A small protein that settles on this site of ribonuclease H faces a chemical problem. The surface, mostly helical with a stretch of strand alongside, mixes oily side chains with charged and polar ones. Covering the oily groups releases water, but covering a polar group is costly unless it finds a new partner. The binder here is a helical miniprotein of 74 residues. All structures and binding outcomes below come from computer prediction, not measurement.

Target sequence: MIHSADIYTDGSCNTQNSLGAWVAIILSGEEKTVLSGKVQDTTHNRMELYAVIAGISHAARAFRSLRIYSDSQYVTGLMERREKLTAAGFITSKGTEMRNADLVKEFYALSEHIELTFIKVKAHQKKGVDVNFNIEADKLVRKIMREGI

Starting binder sequence: QNISPDDLAEIFELLFQVIMRNPGKSKEEVREEFEREAKEAGFSDKEISEALRFFPIQFEVGQIKMRQREEAAQ

Predicted structure:
């Protein structure tokens, strides 16, 4: 019985027109689900985080242990910043809400209920296992961004 | 008290199914229908509230899945 899933994510944003795209590829056994979207007026980091949240939210219907393959240091760094950001109420030193606070709050809420393990993409590339799915996510993100102009 | 993993999965599935069954409805109409169905199914207020924290992204994912199903049927 398979109790976990692997989620391969990517997100990017064209800085010239602020058009972004995100992809989450969810694998469990023989099943593969691809989620993707296009977002106007966004940023690279927001798309990276959105992809992870969308993938987790969909997979949580069936799985309680998820391995997340992301090369985003922004996203992977959020787990270490949880206590600090929560204590600050997601407010910057200037007294304004931090960037992406809505998504960061959702990410932390998901992590309270689901076992999340972040797998460094570079380490898996050395072994050659699962490299194709992060490459597939990257290709699809780039395709979506090209089509949106 | 903590929500069991199975109960969380069940309420997330209910939320997804309500979204998928109500194409064309507003976010607020779908949220109200979800709340009604979840209460009728016996989920606690805590379980419902927790599921609703994810409603915005679950709604968008549902719209994506609906579009994918429509394209596959053509």
């Amino acid at each position: 019985m398979i109790h976990s899933a692997d989620i391969y994510t990517d997100g990017s944003c064209n800085t010239q027109n602020s058009l972004g795209a995100w992809v989450a590829i969810i694998l469990s056994g023989e099943e593969k689900t691809v989620l993707s979207g296009k977002v106007q007026d966004t940023t690279h980091n927001r798309m990276e985080l959105y992809a992870v949240i969308a993938g987790i939210s969909h997979a949580a219907r069936a799985f309680r242990s998820l391995r997340i393959y992301s090369d985003s240091q922004y996203v992977t760094g959020l787990m270490e910043r949880r206590e600090k950001l929560t204590a600050a109420g997601f407010i910057t030193s200037k007294g304004t809400e931090m960037r992406n606070a809505d998504l960061v709050k959702e990410f932390y809420a998901l992590s309270e209920h689901i076992e999340l393990t972040f797998i460094k993409v570079k380490a898996h590339q050395k072994k050659g296992v699962d490299v194709n799915f992060n490459i597939e996510a990257d290709k699809l993100v780039r395709k979506i961004m090209r089509e949106g102009i | 008290q903590n929500i069991s993993p199975d109960d969380l999965a069940e309420i997330f599935e209910l939320l997804f199914q309500v979204i998928m069954r109500n194409p064309g409805k507003s976010k607020e109409e779908v949220r109200e229908e979800f709340e009604r169905e979840a209460k009728e199914a016996g989920f606690s207020d805590k379980e419902i509230s927790e599921a609703l924290r994810f409603f915005p992204i679950q709604f968008e994912v549902g719209q994506i899945k609906m579009r994918q199903r429509e394209e596959a049927a053509q």

Each variant is made from the best design so far and compared with it. Residues belong to the binder unless marked as the target's.

Problem. What follows from changing alanine 9 to glycine in helix 1?

Solution. The mutation is predicted to boost binding, and it is kept. The starting design has no reliable placement on the target, whereas the variant docks with Gly9 grazing target Ala60 and Arg61. Losing a methyl group may let the helix approach more closely, though such light contact explains little.

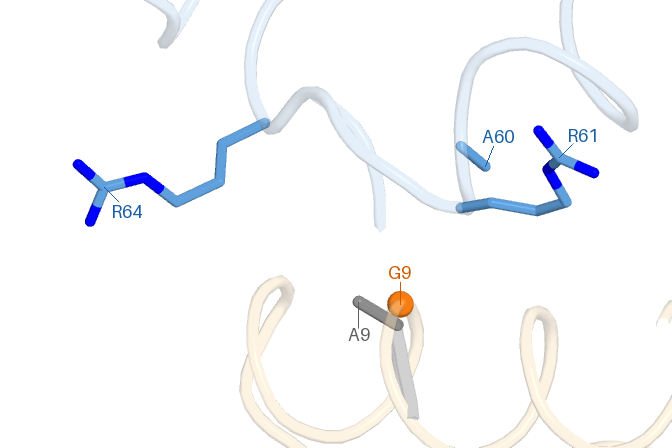
Alanine 9 to glycine near target Ala60, Arg61 and Arg64, with the old side chain gray, the new one orange and target residues blue. Dashes in these pictures mark polar contacts in a single prediction; the description keeps to bonds found in a majority of the models.

Problem. How does a variant fare with leucine 8 to methionine, phenylalanine 16 to histidine and phenylalanine 54 to methionine?

Solution. Predicted affinity decreases sharply, and the variant is dropped. Before the change, Leu8 rests on target His113, Phe16 on target His58 and Arg61, and Phe54 on target Glu106, Ala109 and Leu110. Afterward, no dependable pose emerges. Flexible methionines and a polar histidine may be poor substitutes for these firm, oily contacts.

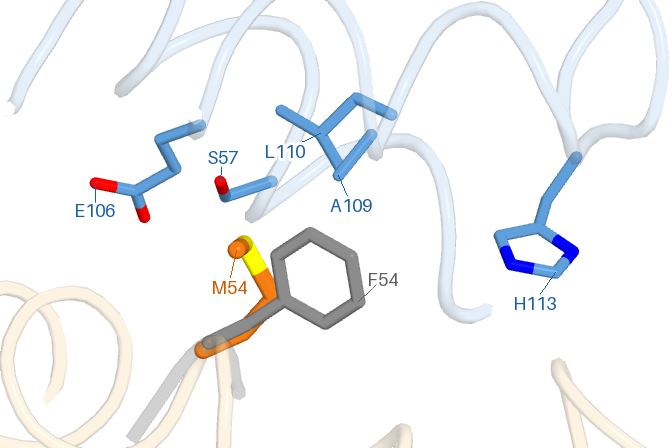
Phenylalanine 54 to methionine, overlaid on the earlier pose, near target Glu106, Ala109 and Leu110.

Problem. What is the effect of phenylalanine 16 to glutamate, arginine 53 to valine and glutamine 58 to leucine?

Solution. The predicted effect is negative, so none is kept. The variant cannot be placed with confidence. Glutamate lacks the ring that lies against target His58 and Arg61, and leucine cannot repeat the hydrogen bond from Gln58 to the backbone of target Ser57. Arg53 only brushes target Ala109, so it seems to have less to lose.

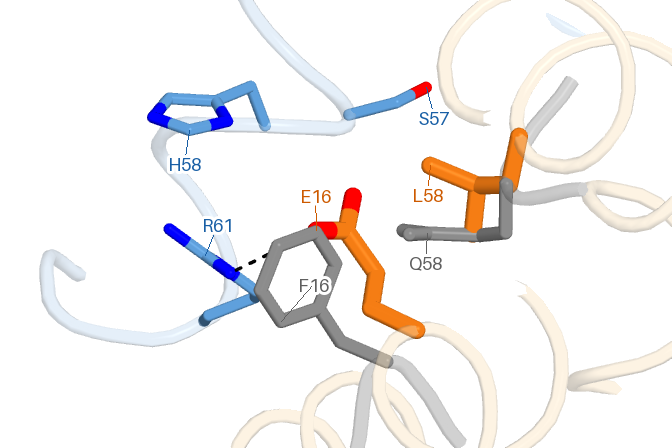
Phenylalanine 16 to glutamate and glutamine 58 to leucine, with target Ser57, His58 and Arg61.

Problem. In helix 3, what comes of glutamate 50 to glutamine with valine 61 to tyrosine?

Solution. The pair is predicted to diminish binding greatly and is discarded. Glu50 hydrogen-bonds to target His113 but lies near the like charge of target Glu112, so neutralizing it looks harmless. Val61 nestles against target Leu35, Ala54 and His58, where tyrosine may be too bulky. The variant has no clear pose in which to check this.

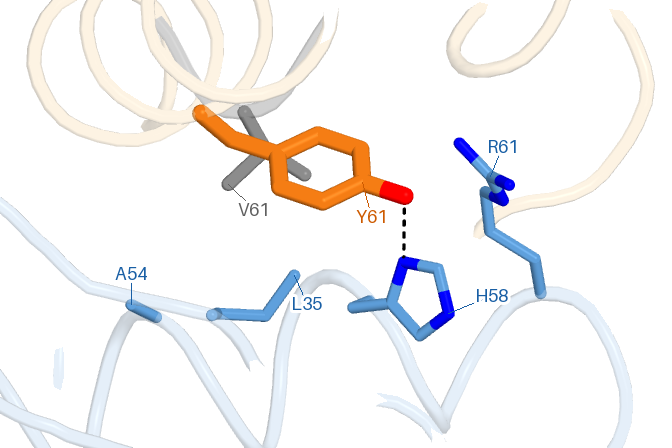
Valine 61 to tyrosine beside target Leu35, Ala54 and His58.

Problem. What happens with proline 5 to alanine and glutamate 50 to leucine?

Solution. Predicted affinity increases greatly, and both mutations carry forward. Ala5 leans on target Arg64, as proline does. Leu50 gives up the hydrogen bond to target His113 but still packs there, with no charge to repel target Glu112. Elsewhere, Phe12 gains contact with target Ser57 and Leu8 leaves target His113. Relief of repulsion is a plausible cause, though neither mutation is tested alone.

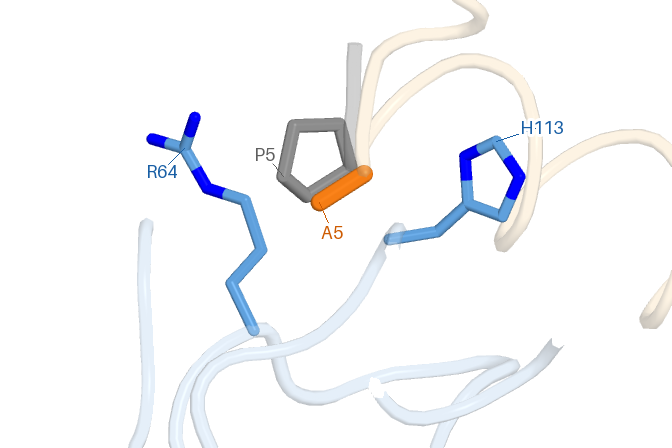
Proline 5 to alanine, with target Arg64 and His113.

Problem. Where do glutamate 13 to tyrosine, valine 61 to leucine and isoleucine 64 to asparagine lead?

Solution. The predicted effect is strongly negative, and the variant, whose placement is uncertain, is set aside. Tyrosine cannot form the salt bridge that joins Glu13 to target Arg61. Leucine reshapes the side chain facing target Leu35 and His58, and asparagine puts a polar amide where Ile64 meets target Trp22. Any of these could contribute.

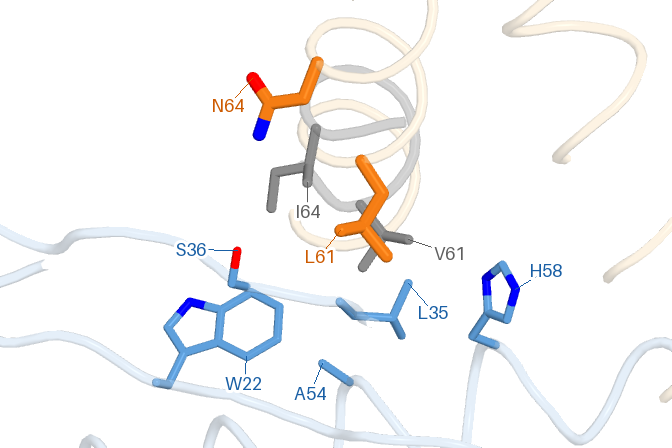
Valine 61 to leucine and isoleucine 64 to asparagine, near target Trp22, Leu35 and His58.

Problem. How does binding respond to phenylalanine 12 to leucine and leucine 50 to asparagine?

Solution. Predicted affinity falls steeply, and both are rejected. Phe12 spans target Ser57, Ala60, Arg61 and Leu110, while the smaller Leu12 only skims target Ala60 and Arg61. Asn50 loses the packing on target His113, and Leu8 shifts to that histidine from target Ile114. The interface probably suffers from burying less oily surface.

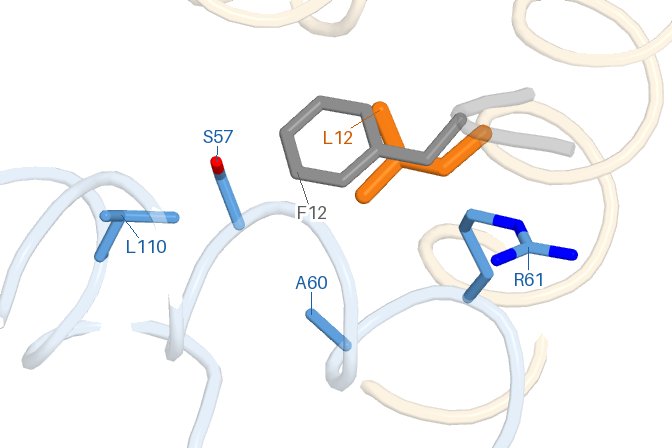
Phenylalanine 12 to leucine among target Ser57, Ala60, Arg61 and Leu110.

Problem. What does lysine 65 to valine do in helix 3?

Solution. It is predicted to boost binding and joins the best design so far. Lys65 lies against target Leu35, whereas Val65 only lightly touches target Leu35 and His58. Added packing therefore does not explain the gain. A short, uncharged side chain may simply cost less to hold beside a leucine than a long, charged one.

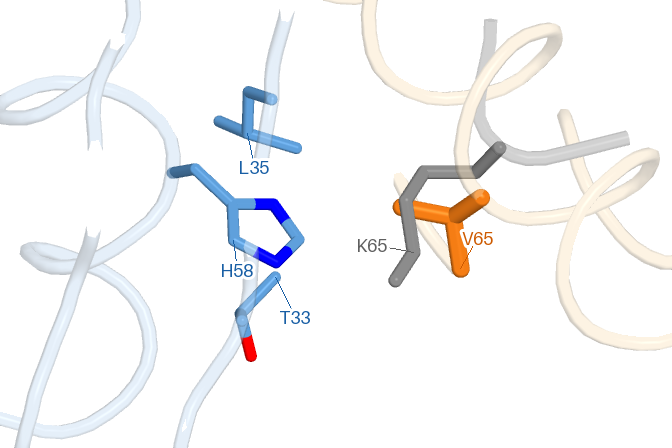
Lysine 65 to valine near target Thr33, Leu35 and His58.

Problem. What results from leucine 50 to phenylalanine with isoleucine 64 to valine?

Solution. The predicted effect is positive, and both are kept. Phe50 retains target His113 and also reaches target Ala109, so the broader ring may cover this patch better. Val64 stays on target Leu35 but loses target Trp22. Meanwhile, Gln58 moves its hydrogen bond from the backbone of target Ser57 to its side chain, Leu8 leaves target Ile114, and Glu60 loses a hydrogen bond to target Tyr50. The credit cannot be divided between the mutations.

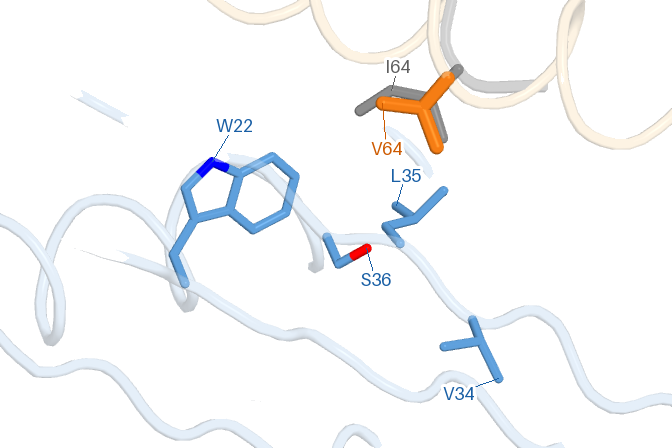
Isoleucine 64 to valine beside target Trp22, Val34, Leu35 and Ser36.

Problem. How do phenylalanine 16 to isoleucine, phenylalanine 50 to tryptophan and isoleucine 57 to valine work out?

Solution. They are predicted to diminish binding severely and are not retained. No trustworthy pose remains. Isoleucine removes the flat ring from target His58 and Arg61, tryptophan may crowd target Ala109 and His113, and valine shortens the reach of Ile57 toward target Tyr50, Ile53 and Ala54. All the replacements are hydrophobic, which suggests that shape matters too.

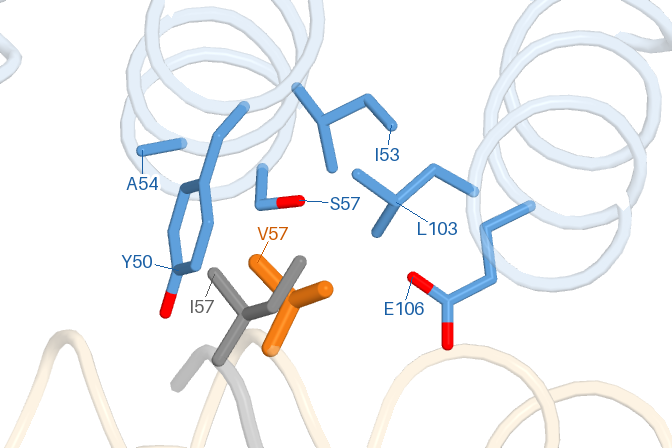
Isoleucine 57 to valine near target Tyr50, Ile53 and Ala54.

Problem. What comes of glutamate 10 to arginine, phenylalanine 54 to tyrosine and glutamine 58 to methionine?

Solution. Predicted affinity increases, and all three carry forward. Tyr54 keeps the ring's packing on target Glu106 and Leu110, adds target Ile53, and hydrogen-bonds to the backbone of target Glu106 and Leu110. Met58 rests on target Ser57 without glutamine's hydrogen bond, and Leu8 regains target Ile114. Position 10 has no lasting target contact in either form. A tyrosine hydroxyl that finds backbone partners is an appealing explanation, but no variant isolates it.

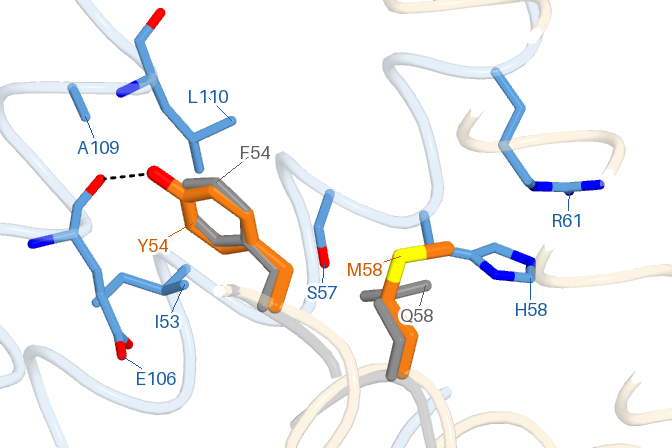
Phenylalanine 54 to tyrosine and glutamine 58 to methionine, with target Ile53, Ser57, Glu106 and Leu110.

Problem. What is the effect of glutamate 13 to tryptophan in helix 1?

Solution. This single mutation is predicted to diminish binding greatly and is dropped. The salt bridge to target Arg61 disappears, and the binder adopts another pose, with Trp13 against target Leu110, His113 and Ile114. The charge pair probably helps hold helix 1 in register, and the new oily contacts do not compensate.

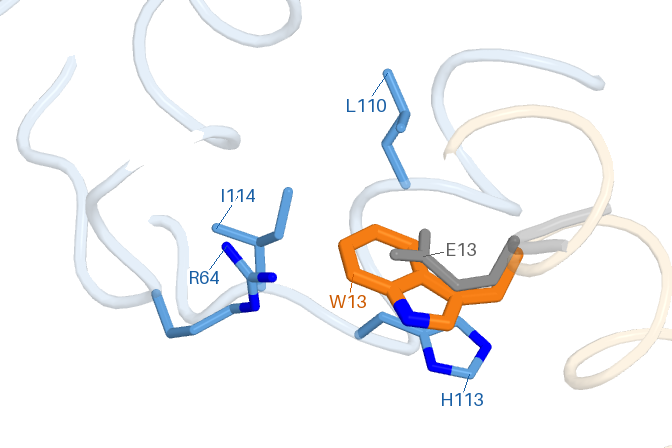
Glutamate 13 to tryptophan, with the old binder overlaid on the new pose, near target Leu110, His113 and Ile114.

Problem. What happens with alanine 5 to proline, glycine 9 to alanine and valine 61 to isoleucine?

Solution. Predicted affinity is essentially unchanged, so the best design so far stands. Pro5 still meets target Arg64, and Ala9 sits more firmly on target Arg61 than glycine does. Ile61 adds target Ala54 to its contacts with target Leu35 and His58, and Met58 reaches target Arg61. Unless opposing effects cancel, the original residues at positions 5 and 9 are acceptable in this more developed interface.

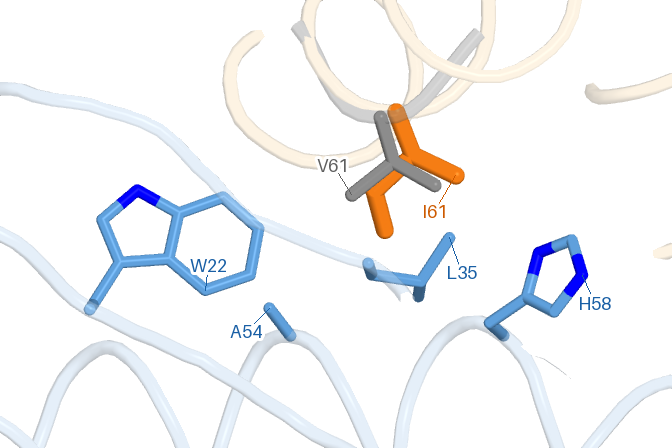
Valine 61 to isoleucine near target Leu35, Ala54 and His58.

Problem. How does a variant with tyrosine 54 to glutamate and isoleucine 57 to valine compare?

Solution. The predicted effect is heavily negative, and it is discarded. Its position on the target is unresolved. Glutamate removes the ring that covers target Ile53 and Leu110 and would bring a like charge toward target Glu106. Valine again trims the side chain facing target Tyr50, Ile53 and Ala54, so neighboring contacts may weaken together.

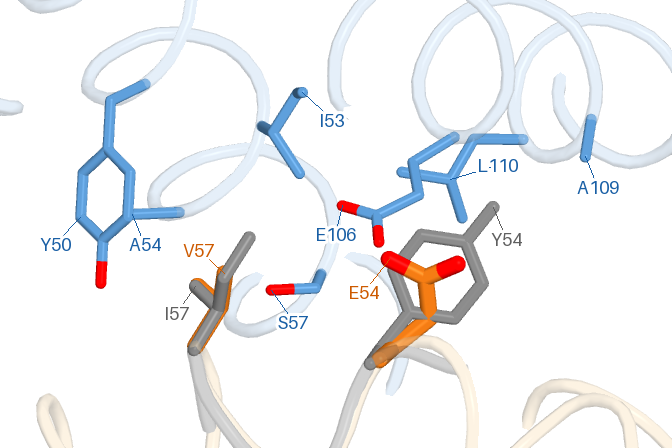
Tyrosine 54 to glutamate and isoleucine 57 to valine, overlaid on the earlier pose, near target Tyr50, Ile53, Glu106 and Leu110.

Problem. What follows from leucine 8 to asparagine and phenylalanine 50 to tryptophan?

Solution. Predicted affinity decreases markedly, and neither is kept. Leu8 packs against target His113 and Ile114, and Phe50 against target Ala109 and His113, but the variant finds no convincing pose. One side of that histidine's cover becomes polar and the other bulkier, and either change could spoil the fit.

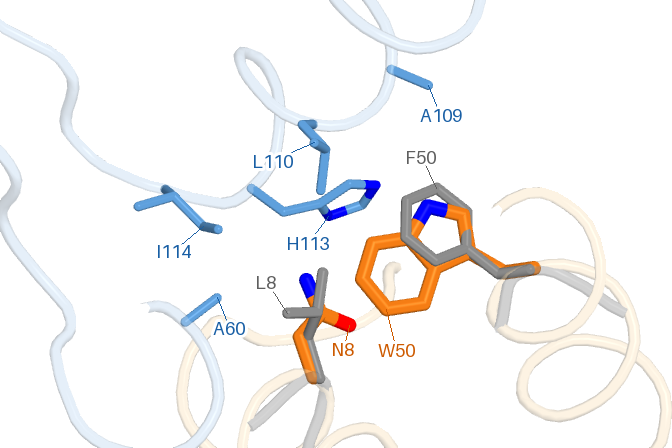
Phenylalanine 50 to tryptophan and leucine 8 to asparagine, overlaid on the earlier pose, near target Ala109, His113 and Ile114.

Problem. Where do leucine 8 to glutamine, glutamate 60 to methionine and glutamine 68 to phenylalanine lead?

Solution. They are predicted to diminish binding substantially and are rejected. The binder repositions, and Gln8 keeps none of leucine's contacts. Position 60 moves from the fringe of target Tyr50 onto target Ala109 and Leu110. Phe68 trades glutamine's hydrogen bond with the backbone of target Val34 for packing on target Trp22, Tyr50, Ile53 and Ala54. The new oily groups may favor a competing, poorer arrangement.

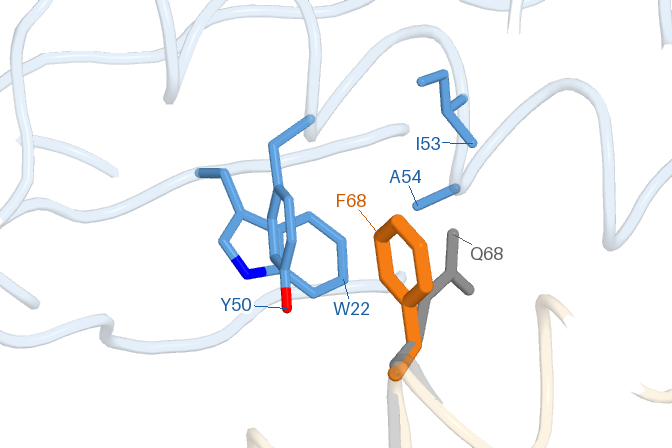
Glutamine 68 to phenylalanine, with the old binder overlaid on the new pose, near target Trp22, Tyr50, Ile53 and Ala54.

Problem. What results from glutamate 13 to serine with valine 64 to leucine?

Solution. The predicted effect is strongly negative, and the variant is dropped, with no secure pose. Serine is short and neutral, so it cannot form the salt bridge with target Arg61. Val64 by now only grazes target Leu35 and Ser36. The lost charge pair is the likelier cause, in line with the other replacements of Glu13.

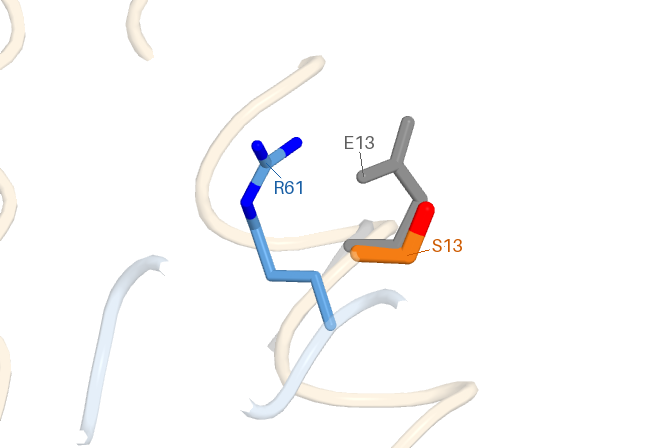
Glutamate 13 to serine, overlaid on the earlier pose, beside target Arg61.

Problem. How do isoleucine 3 to valine, phenylalanine 50 to isoleucine and glutamine 68 to methionine fare?

Solution. Predicted affinity drops a long way, and none is retained. The variant has no well-defined placement. Ile3, in a loop, hydrogen-bonds to target His113 through its own backbone, which valine could also do. More suspect are the loss of the Phe50 ring from target Ala109 and His113, and of the Gln68 amide that pairs with the backbone of target Val34.

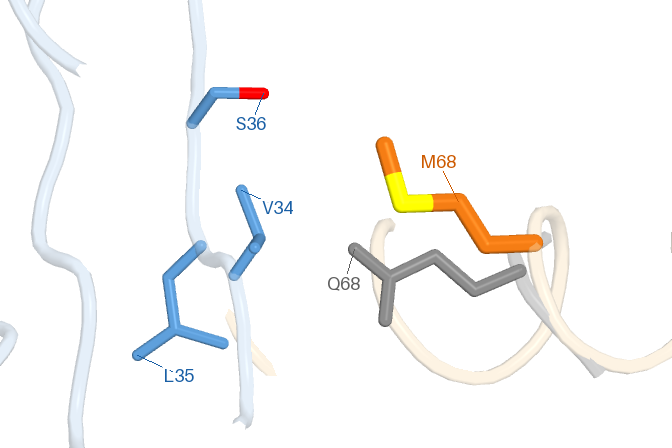
Glutamine 68 to methionine, overlaid on the earlier pose, near target Val34, Leu35 and Ser36.

Problem. What happens with isoleucine 3 to valine, leucine 8 to arginine and glutamate 60 to alanine?

Solution. The combination is predicted to diminish binding greatly and is set aside. The pose changes: Val3 and Arg8 hold no lasting target contact, and Ala60 of the binder lands on target Ala109 and Leu110, away from target Tyr50. A charged arginine is probably ill suited to leucine's place against target His113 and Ile114, though the other mutations may contribute.

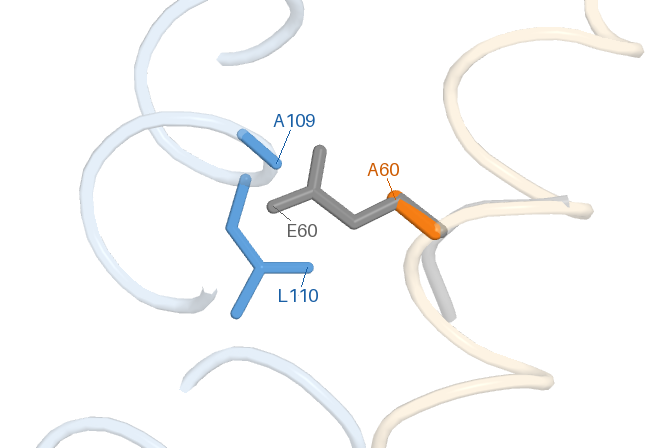
Glutamate 60 to alanine, with the old binder overlaid on the new pose, near target Ala109 and Leu110.

The best design overall carries Ala5, Gly9, Arg10, Phe50, Tyr54, Met58, Val64 and Val65 in place of the starting residues. Its predicted binding is far better than that of the start, and its interface is modelled with confidence.

Final binder sequence: QNISADDLGRIFELLFQVIMRNPGKSKEEVREEFEREAKEAGFSDKEISFALRYFPIMFEVGQVVMRQREEAAQ

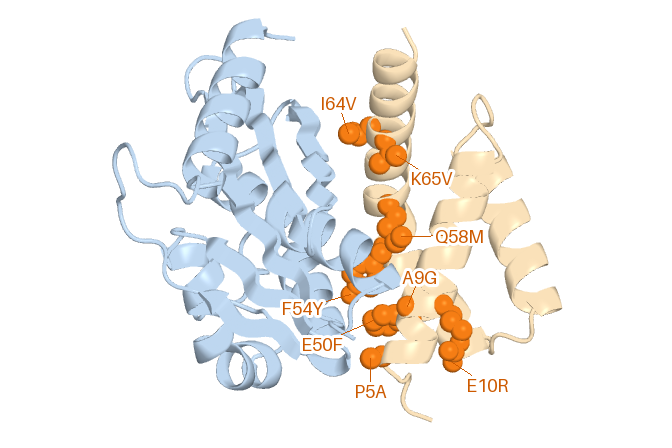
The final complex, with the target pale blue, the binder pale orange and side chains that differ from the start as orange spheres.

The predictions favor a well-fitted hydrophobic face spread over binder helices 1 and 3. In helix 1, that means leucine at position 8 against target His113 and Ile114, and phenylalanines at 12 and 16 around target Arg61. In helix 3, they favor phenylalanine at 50 on target Ala109 and His113, tyrosine at 54 with hydrogen bonds to the target backbone, and isoleucine at 57 on target Tyr50, Ile53 and Ala54. Methionine at 58 covers target Ser57, and valine or isoleucine suits 61, beside target Leu35 and His58.

Polar contacts border this face. Glu13 pairs with target Arg61 and Asp6 with target Arg64, Gln68 bonds to the backbone of target Val34, and the backbone of Ile3 bonds to target His113. Small residues serve at 9, and valine at 65.

The predictions disfavor replacing Glu13, placing polar groups at 8 or 50, losing the rings at 12, 16 or 54, shortening Ile57, and putting tryptophan at 50 or tyrosine at 61. Except for Glu13, these cautions rest on combined mutations, so they describe patterns and do not assign blame to single residues.